# Fitting a minibinder to a four helix bundle protein

This site on a four helix bundle protein from a Planctomycetota bacterium poses a mixed chemical problem. Its helices display valine, methionine and alanine close to lysine, arginine and glutamate, so a binder meets greasy and charged surfaces side by side. Here a 75-residue minibinder approaches it with its first and third helices.

Target sequence: MRFEELRVWQEARKLVRDVHVALKHLRNDAGLGDQMRRAAISVVSNIAEGNDRGTSREFRQFLIIARGSCGELRAQLYVASDLGYLDEGRFTELTTQASVLSKMLSAFIASLTKQ

Starting binder sequence: MDEVMSEYIAFAQQMEQQGKPPEEALRLFLEGLSKRATKEEMLRYYHVLRIAARAMGVSEEDFKRIFFEALGKAQ

Structure prediction before any mutation:
């Protein structure tokens, strides 16, 4: 299956867009915005690479890495909110998206472990 | 709240592997939830389930319709 067809990849792609929109006007943030963008892109990239490696074992390894990057982003969203860079509505929406993505990754990883 | 989200996602992915439409997976999940949760509890899950269902392929319009149908069956 091509990675573009995976719901988990489509969700990760949406999260990158939504993080970018939420942060694109941020100023004097000590590089937090760039770190968050890198974490979000890392999720997308690792899902795609894992899928294209061609084995379930390798795919699972890359999905675990992707889940780690998703957790990093979720933690950074709390920091951004604490520093006043995100209003409560955007914070709640983005952290919920990151949590959904993390659980999709966990369920997918579990499905590959049965192999 | 994280438990309900995790349960739904795992269920929906399993149903997708069986070839079920995502709307059917949501309907079946919410029917089960309505038997074990009050209307108030279900309303607290609304936003989490909305985002999860969209991620699993249910349109916003279909989510609202299916959610409120199931809500009507809860206590």
């Amino acid at each position: 299956m091509r990675f573009e067809e995976l719901r988990v990849w489509q969700e990760a792609r949406k999260l990158v867009r939504d993080v970018h929109v939420a942060l694109k006007h941020l100023r004097n943030d000590a590089g937090l915005g760039d770190q968050m963008r890198r974490a979000a892109i890392s999720v997308v990239s690792n899902i795609a690479e894992g899928n294209d490696r061609g084995t379930s074992r390798e795919f699972r390894q890359f999905l675990i890495i992707a889940r780690g990057s998703c957790g990093e982003l979720r933690a950074q969203l709390y920091v951004a909110s604490d520093l006043g860079y995100l209003d409560e509505g955007r914070f709640t929406e983005l952290t919920t998206q990151a949590s959904v993505l993390s659980k999709m990754l966990s369920a997918f990883i579990a499905s590959l472990t049965k192999q | 709240m994280d438990e309900v989200m995790s349960e739904y996602i795992a269920f929906a992915q399993q149903m997708e592997q069986q070839g079920k439409p995502p709307e059917e997976a949501l309907r079946l999940f919410l029917e089960g939830l309505s038997k074990r949760a009050t209307k108030e509890e279900m309303l607290r899950y609304y936003h989490v389930l909305r985002i999860a269902a969209r991620a699993m392929g249910v349109s916003e319009e279909d989510f609202k319709r299916i959610f409120f149908e199931a809500l009507g069956k809860a206590q």

Nothing here is measured; every structure and outcome is a prediction. Each step makes one substitution in the template, meaning the best design so far. Residues belong to the binder unless identified as the target's.

## S6->A

Does S6->A leave the binder holding the target better or worse than the template? Neither; predicted binding is about equal. On helix 1, S6 only grazes target K103, while alanine rests against it. Dropping the hydroxyl for this small contact seems to gain nothing, so the template keeps serine.

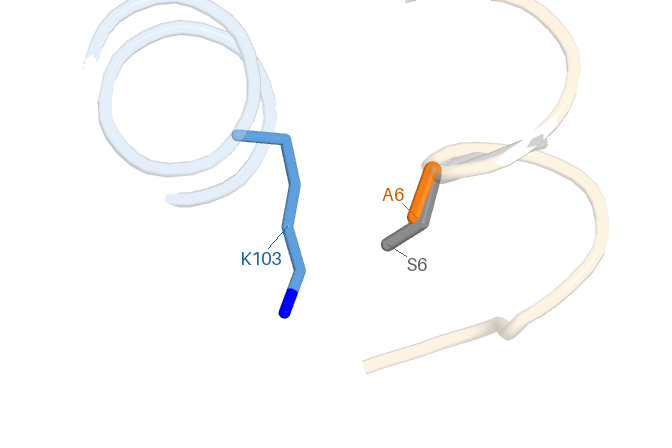
S6->A beside target K103, with the old side chain gray, the new one orange and the target blue. Only one of the repeated predictions is pictured each time, with dashes for its possible hydrogen bonds; only those that persist from model to model count as bonds in the text.

## A55->G

Should we expect A55->G to leave binding intact, or change it? Change it, much for the worse in the prediction. On helix 3, A55 sets its methyl group against target E11 and M104. With glycine, no reliable bound arrangement emerges. Losing the methyl probably removes packing and loosens the helix.

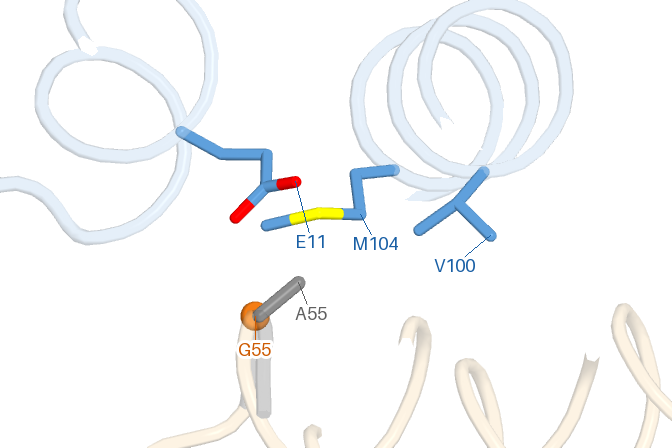
A55->G with target E11, V100 and M104.

## R54->H

Would the R54->H variant lose grip on the target? Yes, its predicted grip loosens greatly. R54, on helix 3, forms a salt bridge with target E11 and lies against target K14 despite their like charges. The histidine variant cannot be placed with confidence. A shorter, mostly neutral side chain plausibly fails to replace that bridge.

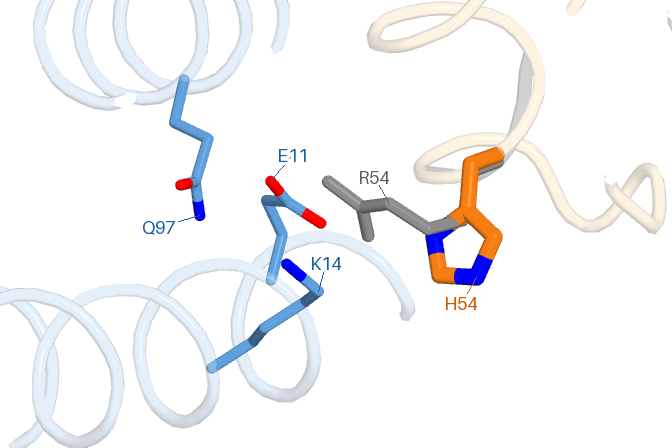
R54->H with target E11, K14 and Q97.

## Q13->V

True or false: Q13->V makes a weaker binder? False, it is predicted to be far stronger. On helix 1, Q13 merely brushes target M104, A107 and F108. Valine settles against target A107, and Q17 gains a hydrogen bond to target S111. A compact hydrocarbon likely suits this nonpolar patch better than a flexible amide. V13 joins the template.

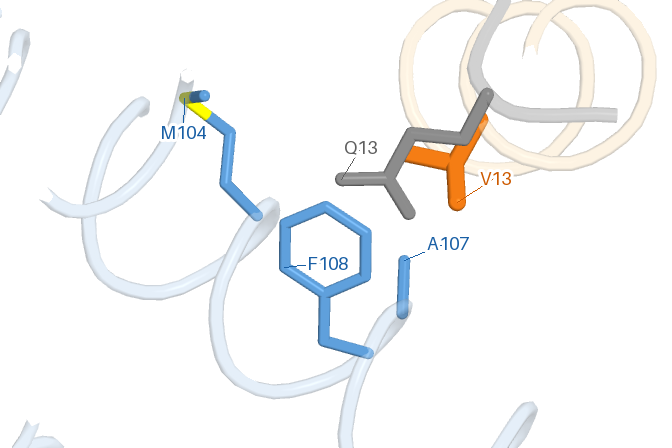
Q13->V with target M104, A107 and F108.

## M5->I

If the template acquires M5->I, which way does binding move? Upward, according to the prediction. M5, on helix 1, touches target S99, V100 and K103, whereas isoleucine keeps only the lysine contact. The contacts do not explain the gain, though a less flexible side chain may cost less to hold still. I5 is carried forward with V13.

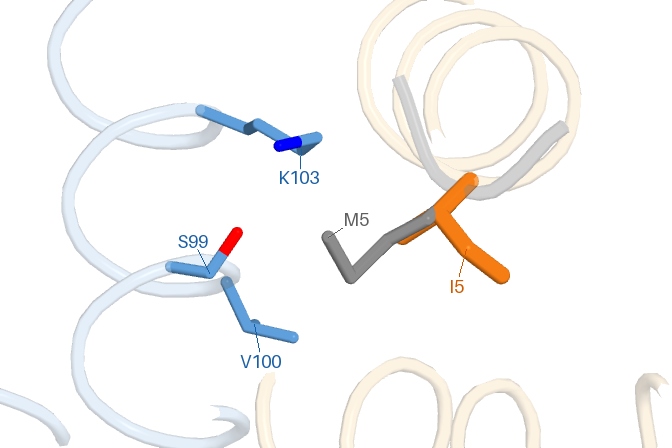
M5->I with target S99, V100 and K103.

## R54->K

Should R54->K be considered a downgrade from the template? Yes, a predicted downgrade. Arginine engages target E11 and K14, but lysine finds no lasting partner, and I51 also loses contact with target Q97. Positive charge alone appears insufficient; arginine's reach and broad hydrogen-bonding tip may matter. R54 stays.

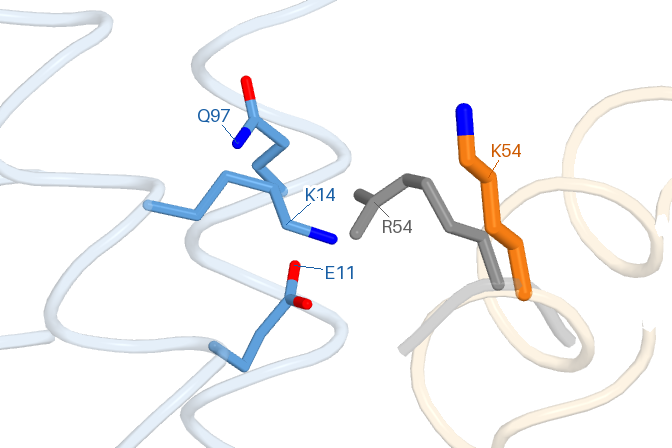
R54->K with target E11, K14 and Q97.

## A55->G alongside I5 and V13

Does A55->G leave the updated template binding better or worse? Worse, by prediction. Alanine sits against target E11 and M104, while glycine only skims those residues and target R7. This time the complex can be modelled, and it supports the idea that the methyl supplies useful packing.

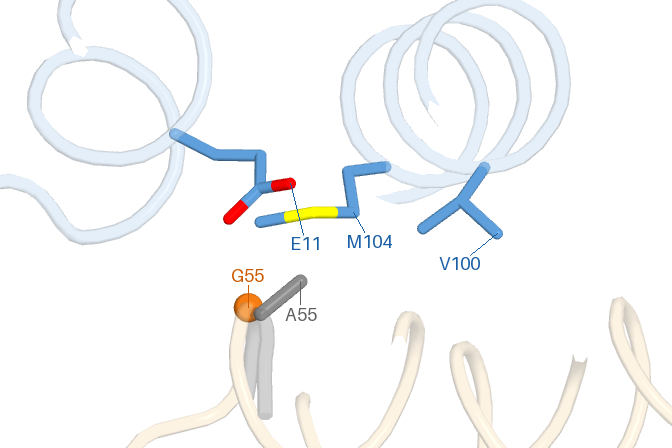
A55->G in the updated template, with target E11, V100 and M104.

## A55->L

Should we expect binding to stay the same with A55->L, or to change? Expect a large change for the worse. Leucine keeps alanine's partners and also reaches target Q97 and V100, while M56 gains packing against target R7. However, I51 loses target Q97, and the R54 salt bridge switches from target E11 to target E93. The extra bulk seems to displace its neighbours.

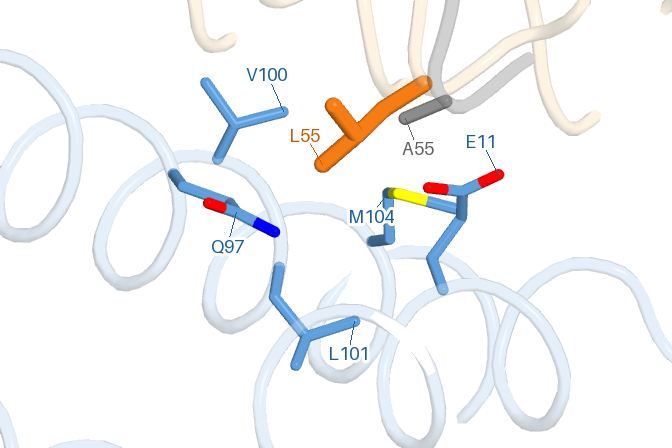
A55->L with target E11, Q97, V100, L101 and M104.

## R54->Y

If the R54->Y variant were made, would it lose grip? Yes, its modelled grip loosens. Tyrosine still lies against target K14 and removes the pairing of like charges, but it forfeits the salt bridge to target E11. That bridge apparently outweighs any repulsion arginine brings.

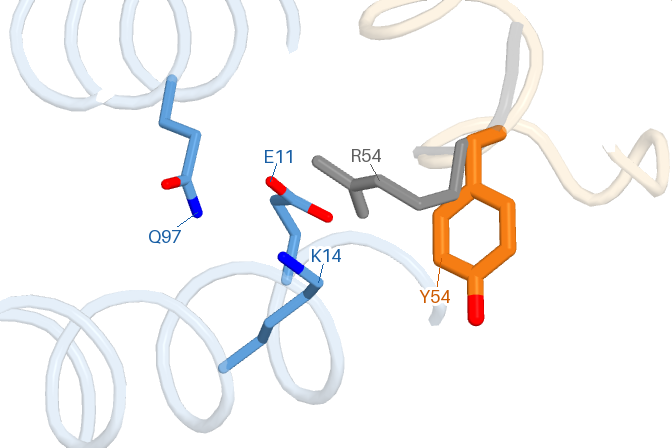
R54->Y with target E11, K14 and Q97.

## A55->I

True or false: A55->I weakens binding? True, and the predicted loss is large. Isoleucine retains target E11 and M104 and adds target V100, while M56 gains packing against target R7. These added contacts do not explain the loss by themselves. A branched side chain may simply be too bulky where the helices meet.

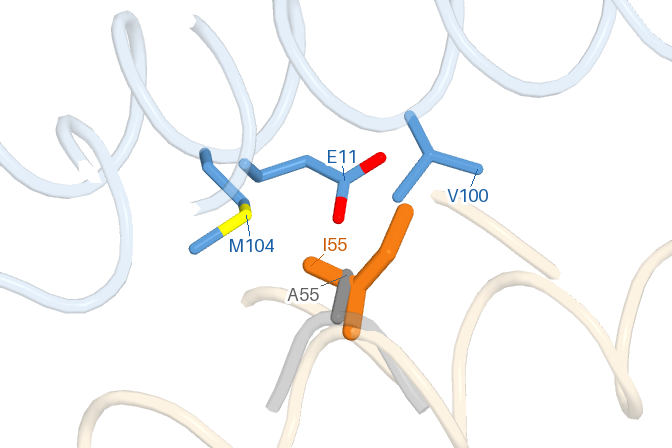
A55->I with target E11, V100 and M104.

## A55->P

Suppose the template takes on A55->P: where does binding go? Steeply downward, in the prediction. Proline still touches target E11 and M104, and D2 and I5 gain packing against target K103 and V100, respectively. But V13 leaves target A107, and hydrogen bonds vanish between Q17 and target S111 and between the M56 backbone and target R7. Proline probably distorts helix 3 and shifts the whole binder.

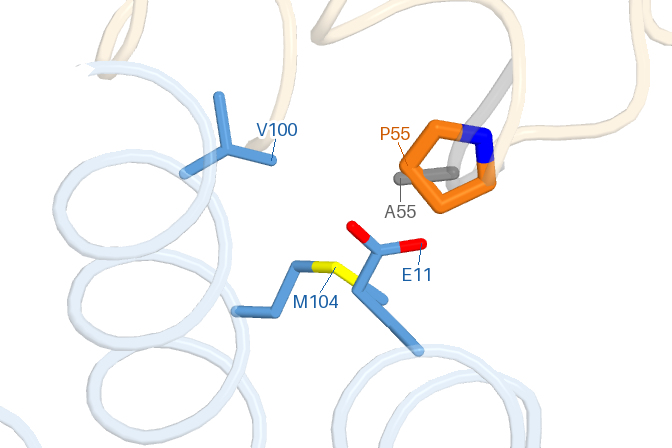
A55->P with target E11, V100 and M104.

## I51->K

Does I51->K count as a downgrade? Yes, computed binding is weaker. On helix 3, I51 covers target T96, Q97 and V100. Lysine keeps only the threonine contact and forms a salt bridge with target E93, while R54 loses target E11 and K14. The new charge pair seems a poor trade for nonpolar packing and the existing bridge.

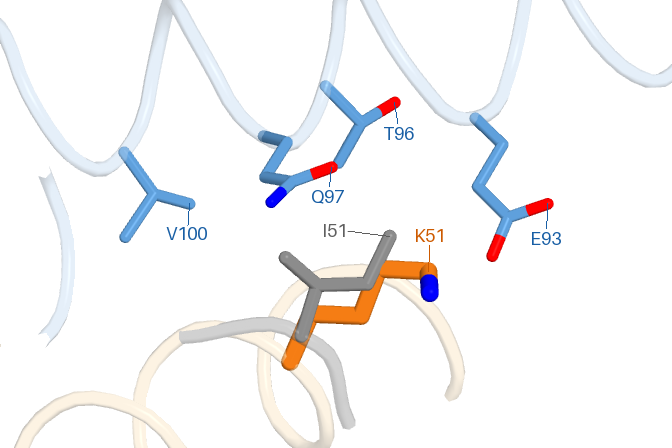
I51->K with target E93, T96, Q97 and V100.

## I9->Y

Is binding better or worse with I9->Y? Far worse, the prediction says. On helix 1, I9 nestles among target V100, K103 and M104, at the centre of the site. The tyrosine variant has no dependable placement, so its contacts are unknown. A large ring with a polar tip probably fits this space poorly.

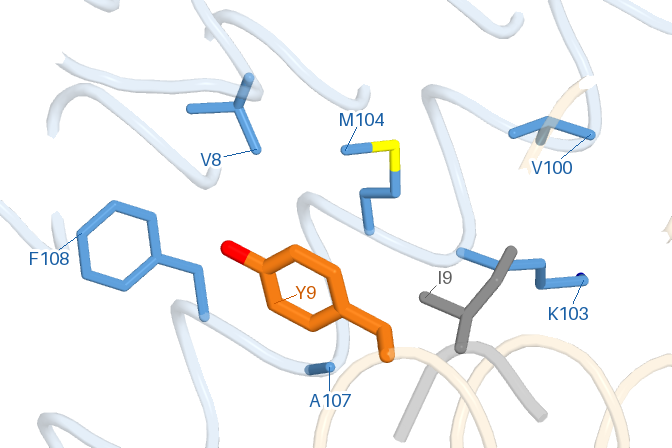
I9->Y with target V8, V100, K103, M104, A107 and F108.

## M56->R

Will M56->R leave binding intact or alter it? Alter it, with a large predicted loss. M56, on helix 3, lies against target M104, and its backbone hydrogen-bonds to target R7. Arginine yields no trustworthy complex. It would presumably put a positive charge on a greasy surface, close to the positive target R7.

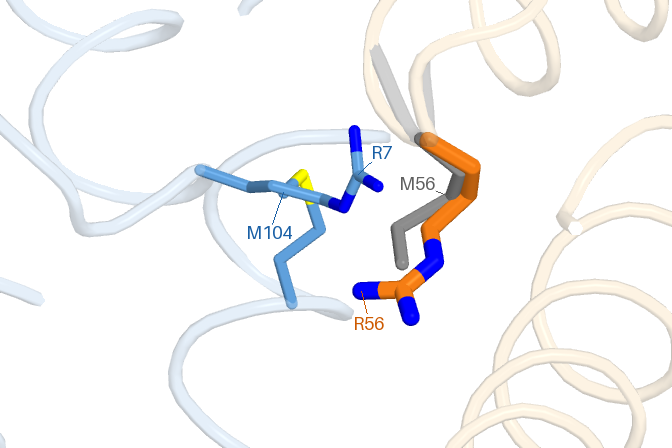
M56->R with target R7 and M104.

## A55->T

Would a binder carrying A55->T lose its grip? Yes, the computed grip is much looser. Alanine's fit against target E11 and M104 gives way to an uncertain binding arrangement. Threonine is only modestly larger, but it is branched, polar and less suited to helices, any of which could contribute.

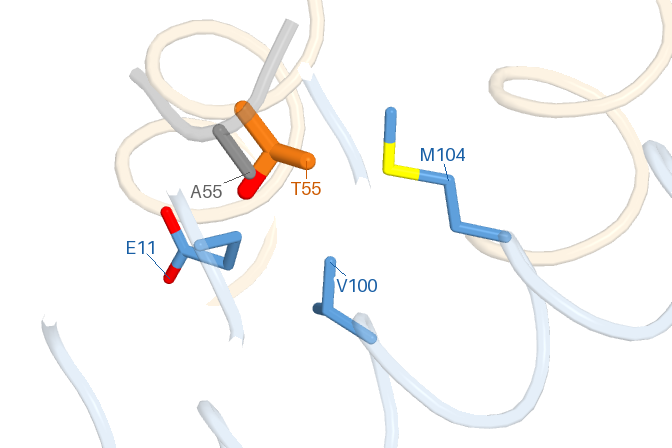
A55->T with target E11, V100 and M104.

## M56->K

True or false: M56->K gives a weaker binder? True, far weaker as predicted. Methionine packs against target M104, whereas the lysine variant cannot be positioned reliably. Lysine resembles methionine in length and flexibility, so charge is the likely problem, as with arginine.

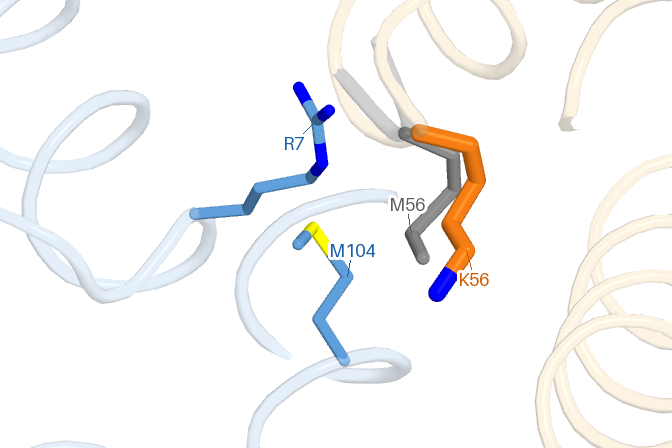
M56->K with target R7 and M104.

## I9->F

If I9->F enters the template, in which direction does binding move? Sharply downward, by prediction. Phenylalanine keeps isoleucine's partners, target V100, K103 and M104, and packing appears between D2 and target K103 and between M56 and target R7. Yet S6, V13 and I51 lose target K103, A107 and Q97, respectively. The ring may wedge the surfaces apart, which would also account for tyrosine.

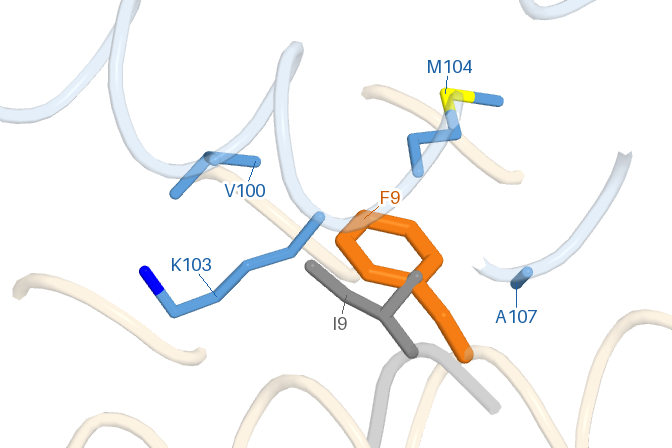
I9->F with target V100, K103, M104 and A107.

## G57->E

Is G57->E a downgrade from the template? Yes, a large predicted one. G57, in the loop after helix 3, scarcely reaches target R7. Glutamate lies against that arginine and forms a salt bridge with it, and M56 packs there too. Meanwhile R54 trades target E11 for target E93. That switch, or the loss of glycine's backbone freedom, may outweigh the new bridge.

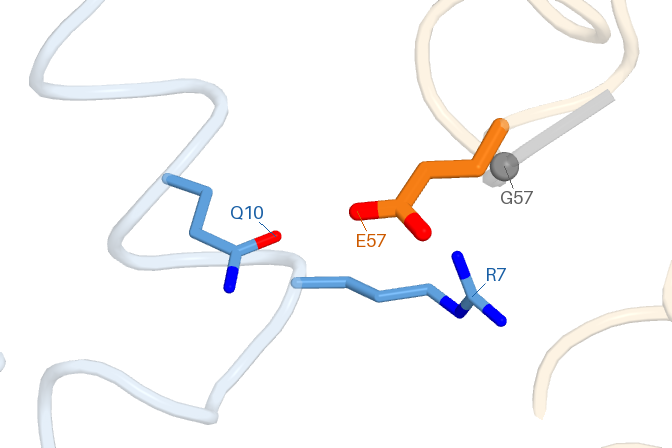
G57->E with target R7 and Q10.

## The resulting design

The best design carries Q13->V and M5->I. It is predicted to bind far better than the starting binder, and its interface is modelled with confidence.

Final binder sequence: MDEVISEYIAFAVQMEQQGKPPEEALRLFLEGLSKRATKEEMLRYYHVLRIAARAMGVSEEDFKRIFFEALGKAQ

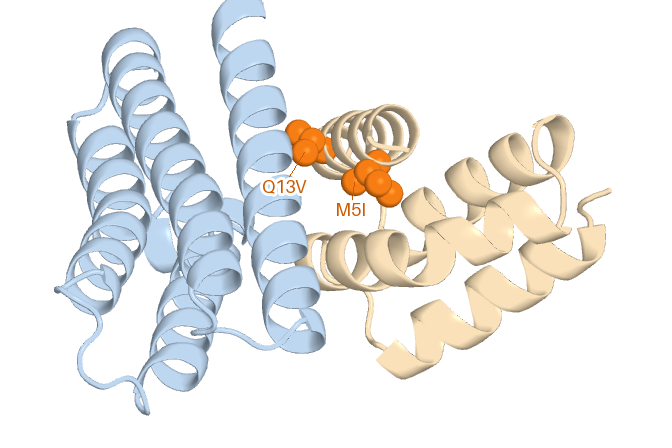
The whole final complex, with the target pale blue, the binder pale orange, and I5 and V13 as orange spheres.

## What this target wants from a binder

The predictions favor closely fitted, nonpolar side chains over target V100 and M104: isoleucine at binder positions 9 and 51, alanine at 55 and methionine at 56. Position 55 looks especially exacting, since glycine, leucine, isoleucine, proline and threonine all fall short. Along helix 1, they favor valine at 13 against target A107 and isoleucine at 5 against target K103.

Around this core, they favor arginine at 54, paired with target E11. The modelled rim also includes salt bridges from D2 to target K103 and from E16 to target R7, plus the Q17 hydrogen bond to target S111, though no step substitutes those three residues.

The predictions argue against aromatic rings at 9, positive charges at 51 or 56, and glutamate at 57. Added contacts and new salt bridges deserve caution here whenever they disturb the existing fit.